Reading a nanobody interface on a putative reductase, one mutation at a time

The target is a putative NADPH-dependent 1-acyldihydroxyacetone phosphate reductase from leotiomyceta, possibly one domain of it.

Target sequence: MAAKQTVLITGCSTGGIGHALALEFQARGLHVFATARSISKMASLEGLPDVTLLSLDVTSEASIAAAVAAVSEDASTGGKLDYLVNNAGGQTLGPLLDFDLKQARDMFEVNVFGAIAAVQAFAPLLIEAKGFVVNLTSITALMYPPWMGE

Starting nanobody sequence: QVQLVESGGGLVQAGGSLRLSCAASGRTISDFSMGWFRQAQGKEREFVATISGSGGRTYYTNSVKGRFTISRDDATNTVYLQMNSLKPEDTAIYYCAAAEFQSRRLFQSPSLIQYWGQGTQVTVSS

The structures, contacts and binding effects described here are all model predictions, and none should be read as an experimental finding.

The first step puts two mutations into the starting nanobody, our first parent sequence: S52F/L112F, with residues counted straight along each chain. The pair scores far below the parent. In the parent, the binder's S52, in CDR2, hydrogen-bonds to the target's E46, while L112, late in CDR3, rests against the target's A69, A70 and E73. With both phenylalanines in, the model finds no placement it trusts, so the new contacts can't be read. One plausible reason is that phenylalanine cannot make the hydrogen bond that serine's hydroxyl makes, but the pair doesn't tell us which change does the harm. The parent stays.

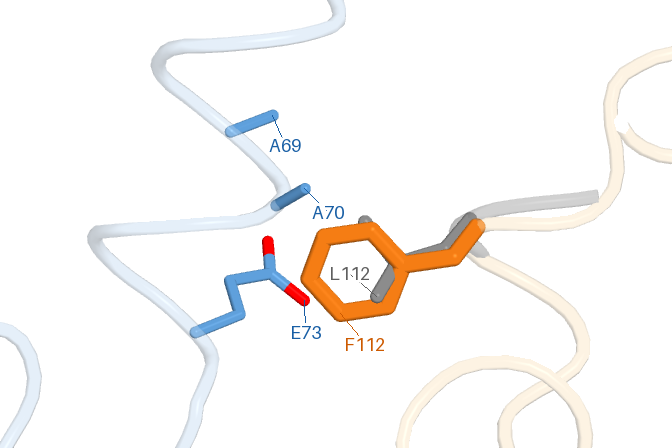
Close-up of L112F laid onto the earlier design's pose, with the old side chain in gray, the new one in orange and the target's A69, A70 and E73 in blue. Each close-up shows one of several predicted models, with close polar atoms joined by dashes; the discussion ignores those that don't recur across predictions.

The next step is a single mutation in the middle of CDR3, L106F. It is predicted to destabilize the complex strongly. The parent's L106 lies against the target's D74. Once phenylalanine replaces it, the model no longer settles on a reliable arrangement. Both side chains are hydrophobic, so the likelier problem is size: the ring may be too bulky for the space leucine occupies. We keep the parent sequence.

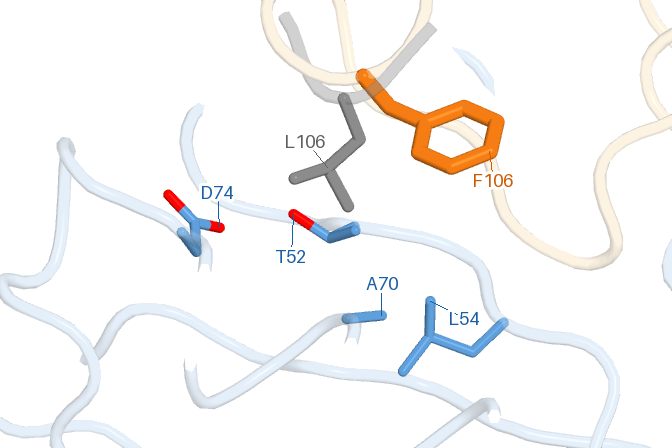
Close-up of L106F, with the target's T52, L54, A70 and D74.

Now we take G53K/L112V, one mutation in CDR2 and one in CDR3. Together they are predicted to be strongly deleterious. G53 has only a fleeting contact with the target's E46, and a lysine there might look attractive, since its positive charge faces a glutamate. L112 is the leucine that sits on A69, A70 and E73, and valine is a shorter version of it. The model gives no dependable pose for the double mutant. Valine may fill less of the space against those alanines, but the lysine could equally be at fault. The parent is unchanged.

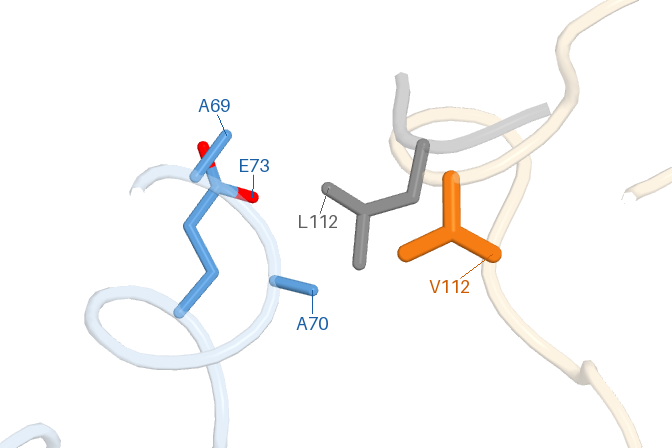
Close-up of L112V laid onto the earlier design's pose, with the target's A69, A70 and E73.

The following step is S33A/S103K, which touches CDR1 and CDR3. This pair, too, scores far below the parent sequence. Neither serine does much in the parent: S33 grazes the target's I39, and S103 grazes T52. With alanine and lysine in their places, the predicted interface is no longer trustworthy. Contacts this slight don't explain so large a drop, and the two mutations are never separated, so we leave the cause open and keep the parent.

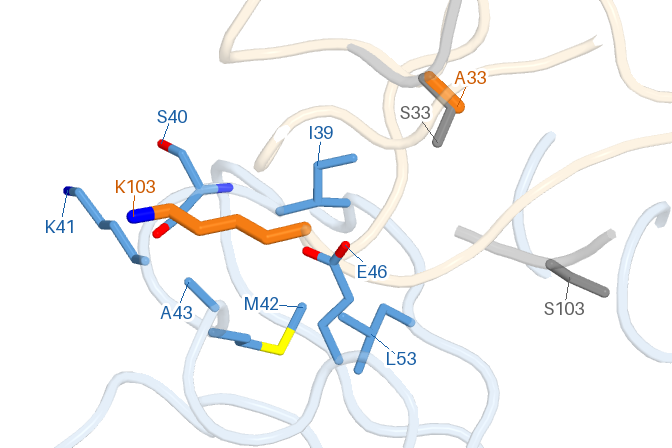
Close-up of S103K and S33A laid onto the earlier design's pose, with the target's I39, S40, K41, M42, A43, E46 and L53.

At the tip of CDR3 we try F101M. The mutation is predicted to impair binding, plainly though not drastically. F101 lies on the target's L54, and M101 still does, so the local contact survives. The differences are elsewhere. R57 now meets E46 and S103 meets T52, but L106 leaves D74, S111 loses its hydrogen bond to E73, and L112 lets go of A69. Perhaps those losses outweigh the gains; the contact at position 101 doesn't account for the result by itself. The parent sequence carries on.

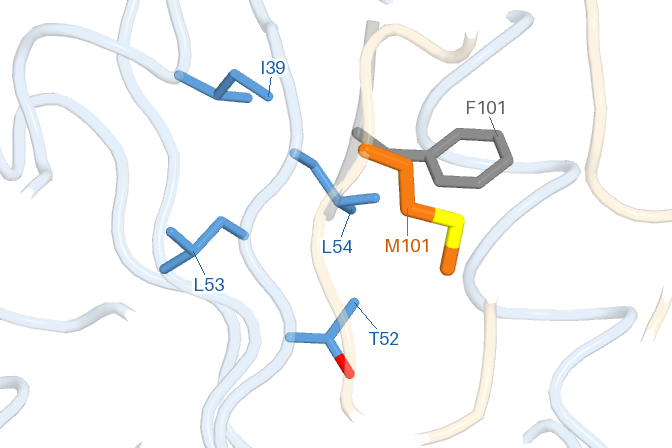
Close-up of F101M, with the target's I39, T52, L53 and L54.

Here is L112F again, this time alone. It is predicted to destabilize the complex strongly. The leucine's contacts with A69, A70 and E73 are as before, and again the model offers no pose worth trusting for the phenylalanine. This step isolates the mutation, so phenylalanine at 112 is predicted to do serious harm without any help from S52F. Its larger ring may simply be too big to sit against that part of the target as leucine does. What S52F contributed in the first step remains unknown. The parent stays in place.

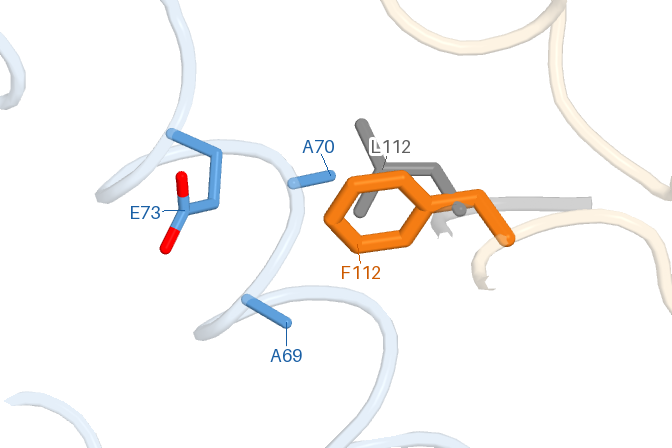
Close-up of L112F, with the target's A69, A70 and E73.

L112V returns with a new partner in D31R/L112V. The double mutant scores far below the parent. D31, in CDR1, hydrogen-bonds to the target's S38, and arginine there swaps a negative charge for a positive one on a longer side chain. That reversal may be costly. Still, no reliable pose emerges, and valine at 112 has now been seen only in company, so neither mutation can be blamed on its own. We stay with the parent sequence.

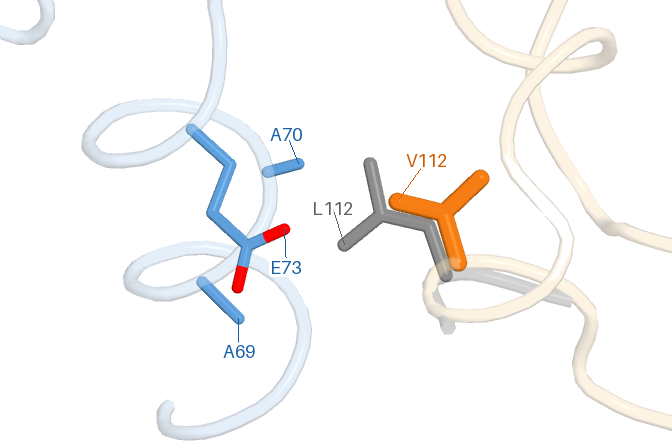
Close-up of L112V laid onto the earlier design's pose, with the target's A69, A70 and E73.

Next comes G53P, a single mutation in CDR2. It is predicted to stabilize the complex, and by a large margin. Glycine has no side chain and only skims E46. Proline at the same position lies against the target's I39, which suggests that a small hydrophobic surface is welcome beside that isoleucine. G53P is kept, and the parent sequence now has P53.

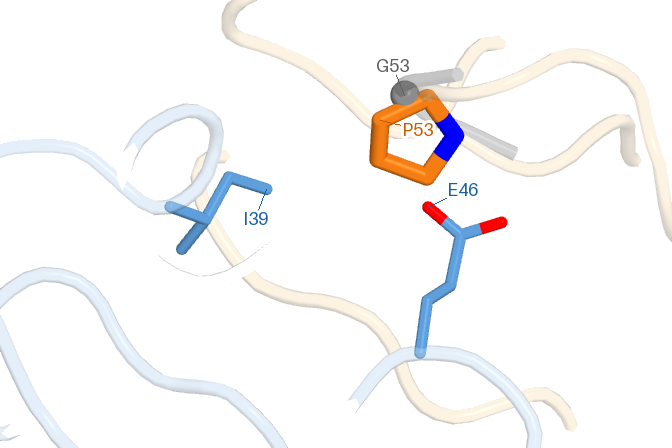
Close-up of G53P, with the target's I39 and E46.

On this new parent we make G55R/F101L, in CDR2 and CDR3. The pair is predicted to be strongly deleterious. Yet the local picture looks busy: G55 had no steady contact, whereas the side chain of R55 hydrogen-bonds to the backbone of A43, its own backbone bonds to E46, and it also lies along E46. L101 keeps to L54, and D31 now leans on S38. Against that, P53 leaves I39, the backbone of S54 loses its hydrogen bond to E46, and R57 comes away from G47. The arginine's gains may be paid for by its CDR2 neighbors. The pair is not carried forward.

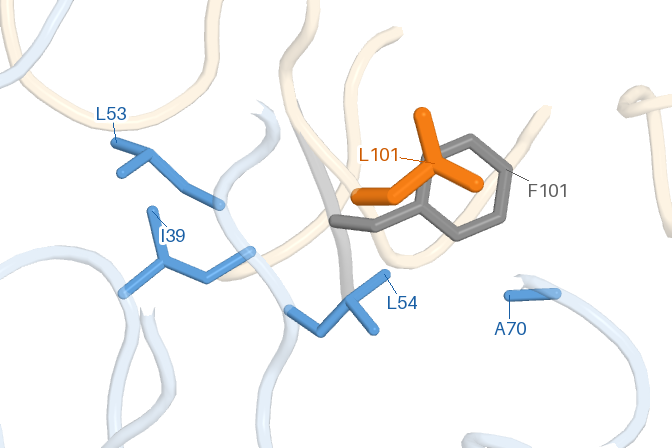
Close-up of F101L, with the target's I39, L53, L54 and A70.

Two CDR3 positions change in Q102V/S109K. The pair scores above the parent sequence, by a clear margin. V102 keeps its backbone pairing with the target's L53 and its contact with that leucine's side, though it gives up Q102's contact with E46. S109 hardly meets E73, while K109 lies against it. Away from the mutations, the side chain of D31 gains hydrogen bonds to the backbone of I39 and S40, but E100 and S111 lose theirs to S55 and E73. Lysine's positive charge beside a glutamate is a sensible match, though the pair doesn't show how the credit divides. Both mutations join the parent.

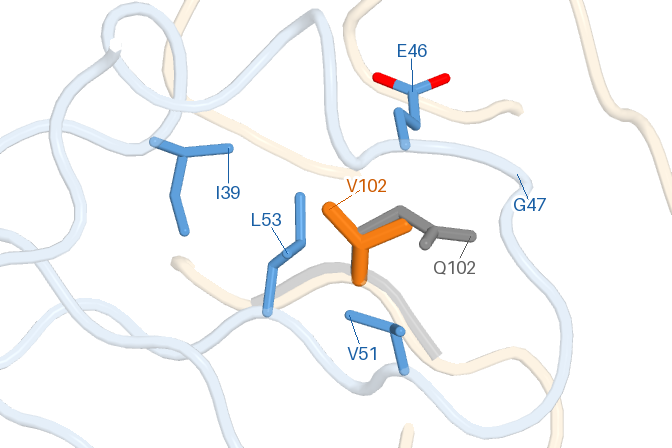
Close-up of Q102V, with the target's I39, E46, G47, V51 and L53.

We turn to D31T/R57G, in CDR1 and CDR2. Binding is predicted to be greatly impaired. D31 had been hydrogen-bonding to S40 and to the backbone of I39 and S40; T31 only brushes S38, I39 and S40. R57 rested on G47, and G57 has no steady contact at all. P53 also leaves I39, the S54 backbone loses E46, and E100 comes off S55, while V102 reaches E46 and S111 regains E73. Threonine is shorter than aspartate and uncharged, which may explain the lost hydrogen bonds, but R57G could share the blame. The parent sequence remains.

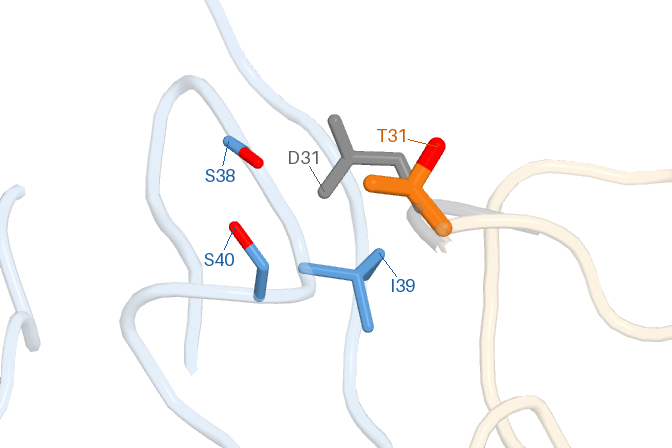
Close-up of D31T, with the target's S38, I39 and S40.

G55R/F101L comes back, now on a parent that also has V102 and K109. This time the pair is predicted to be beneficial, by a clear margin. R55 makes the same contacts with A43 and E46 as before. L101 touches I39, L53 and L54 only lightly, where F101 rested on L54. P53 moves from I39 to E46, S54 reaches A43, and V102 reaches E46. Unlike the earlier attempt, S54 and R57 hold their contacts with E46 and G47, which may be why the arginine now pays off. The same two mutations thus get opposite verdicts in different backgrounds. Both are carried forward.

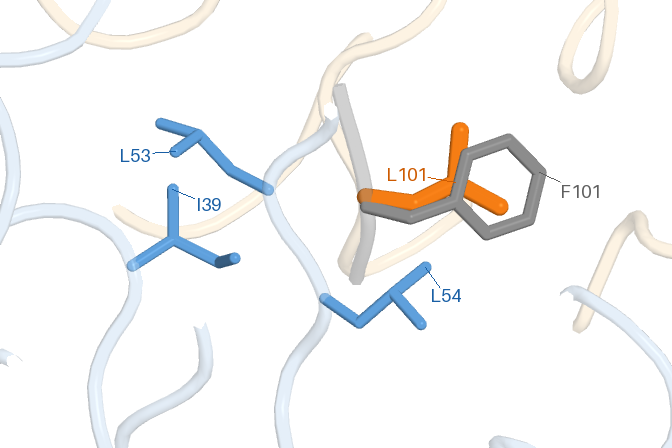
Close-up of F101L, with the target's I39, L53 and L54.

Back in CDR1, the step is D31E. It is predicted to be neutral. E31 keeps every hydrogen bond D31 makes, to S38, S40 and the backbone of I39 and S40, and leans on S40 as well as S38. Glutamate has the same charge and is only slightly longer, so an even result is easy to accept. With nothing gained, the parent keeps D31.

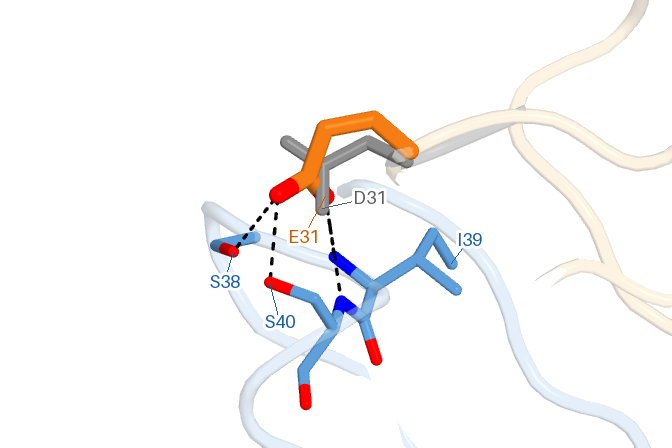
Close-up of D31E, with the target's S38, I39 and S40.

Position 101 is tested again with L101D. The mutant scores far below the parent. L101 has only light contacts with I39, L53 and L54, but all three are hydrophobic. A charged aspartate is probably a poor companion for them, and the model can't place the variant with any assurance. The parent sequence keeps L101.

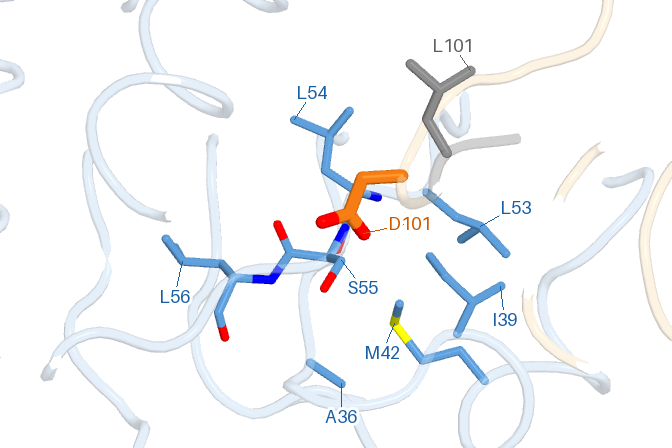
Close-up of L101D laid onto the earlier design's pose, with the target's A36, I39, M42, L53, L54, S55 and L56.

The next pair, R55M/R105Q, removes two arginines. It is predicted to be about neutral. M55 keeps the backbone hydrogen bond to E46 and the contact along it, but loses the side-chain bond to the backbone of A43. Q105 loses more: the salt bridge with D74 and the contacts with S76 both vanish. In return, R57 gains a hydrogen bond to the backbone of G47. The contacts alone would suggest a loss, so they don't fully explain the tie. The parent is retained.

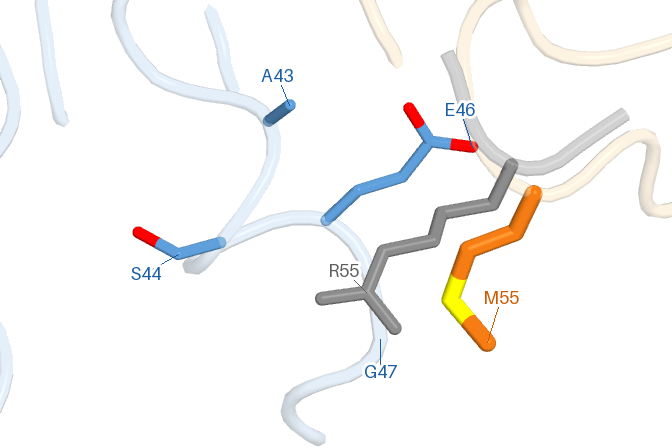
Close-up of R55M, with the target's A43, S44, E46 and G47.

With V102Q, we put the original glutamine back into the current parent. The reversal is predicted to be strongly deleterious. Q102 still pairs with the backbone of L53 and still touches both L53 and E46; the only listed loss is the S54 side chain's hydrogen bond to E46. So small a change doesn't account for so large a drop, though a polar amide may suit L53 less well than valine does. The parent sequence keeps V102.

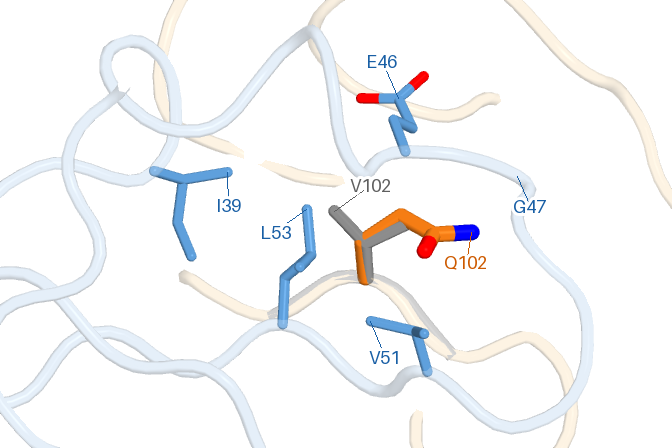
Close-up of V102Q, with the target's I39, E46, G47, V51 and L53.

The best design overall is therefore the parent sequence formed when G55R/F101L was accepted. It differs from the start by G53P, G55R, F101L, Q102V and S109K, and is predicted to bind far better than the starting nanobody.

Final nanobody sequence: QVQLVESGGGLVQAGGSLRLSCAASGRTISDFSMGWFRQAQGKEREFVATISPSRGRTYYTNSVKGRFTISRDDATNTVYLQMNSLKPEDTAIYYCAAAELVSRRLFQKPSLIQYWGQGTQVTVSS

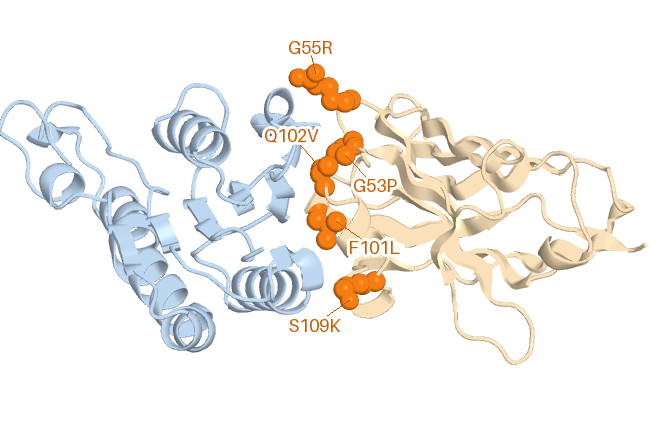
The whole final complex, with the target in pale blue, the binder in pale orange and the side chains that differ from the start as orange spheres.

What does this target want from a binder? In CDR3, the predictions favor a backbone that pairs with L53 and S55, through V102 and E100, with a hydrophobic valine at 102. At 101 they accept leucine in the right background and strongly disfavor aspartate. Leucine is the safest choice at 106 and 112: phenylalanine fails at both, while valine at 112 has failed only alongside other mutations. K109 suits the acidic E73, though it was tested only together with Q102V.

In CDR2, the predictions favor proline at 53, and serines at 52 and 54 that can hydrogen-bond to E46. Position 55 can hold an arginine that reaches A43 and E46, but its value appears to depend on the background, and methionine does about as well when paired with R105Q. That same pair hints that the salt bridge from R105 to D74 may be dispensable.

In CDR1, an acidic side chain at 31 fits best, and aspartate and glutamate are predicted to be equivalent. Arginine and threonine there both belong to failed pairs, so the case against them is suggestive rather than settled. The broader advice is to avoid oversized rings against A69, A70 and D74, to keep charge away from the hydrophobic patch of I39, L53 and L54, and to retest a rejected mutation when its surroundings change.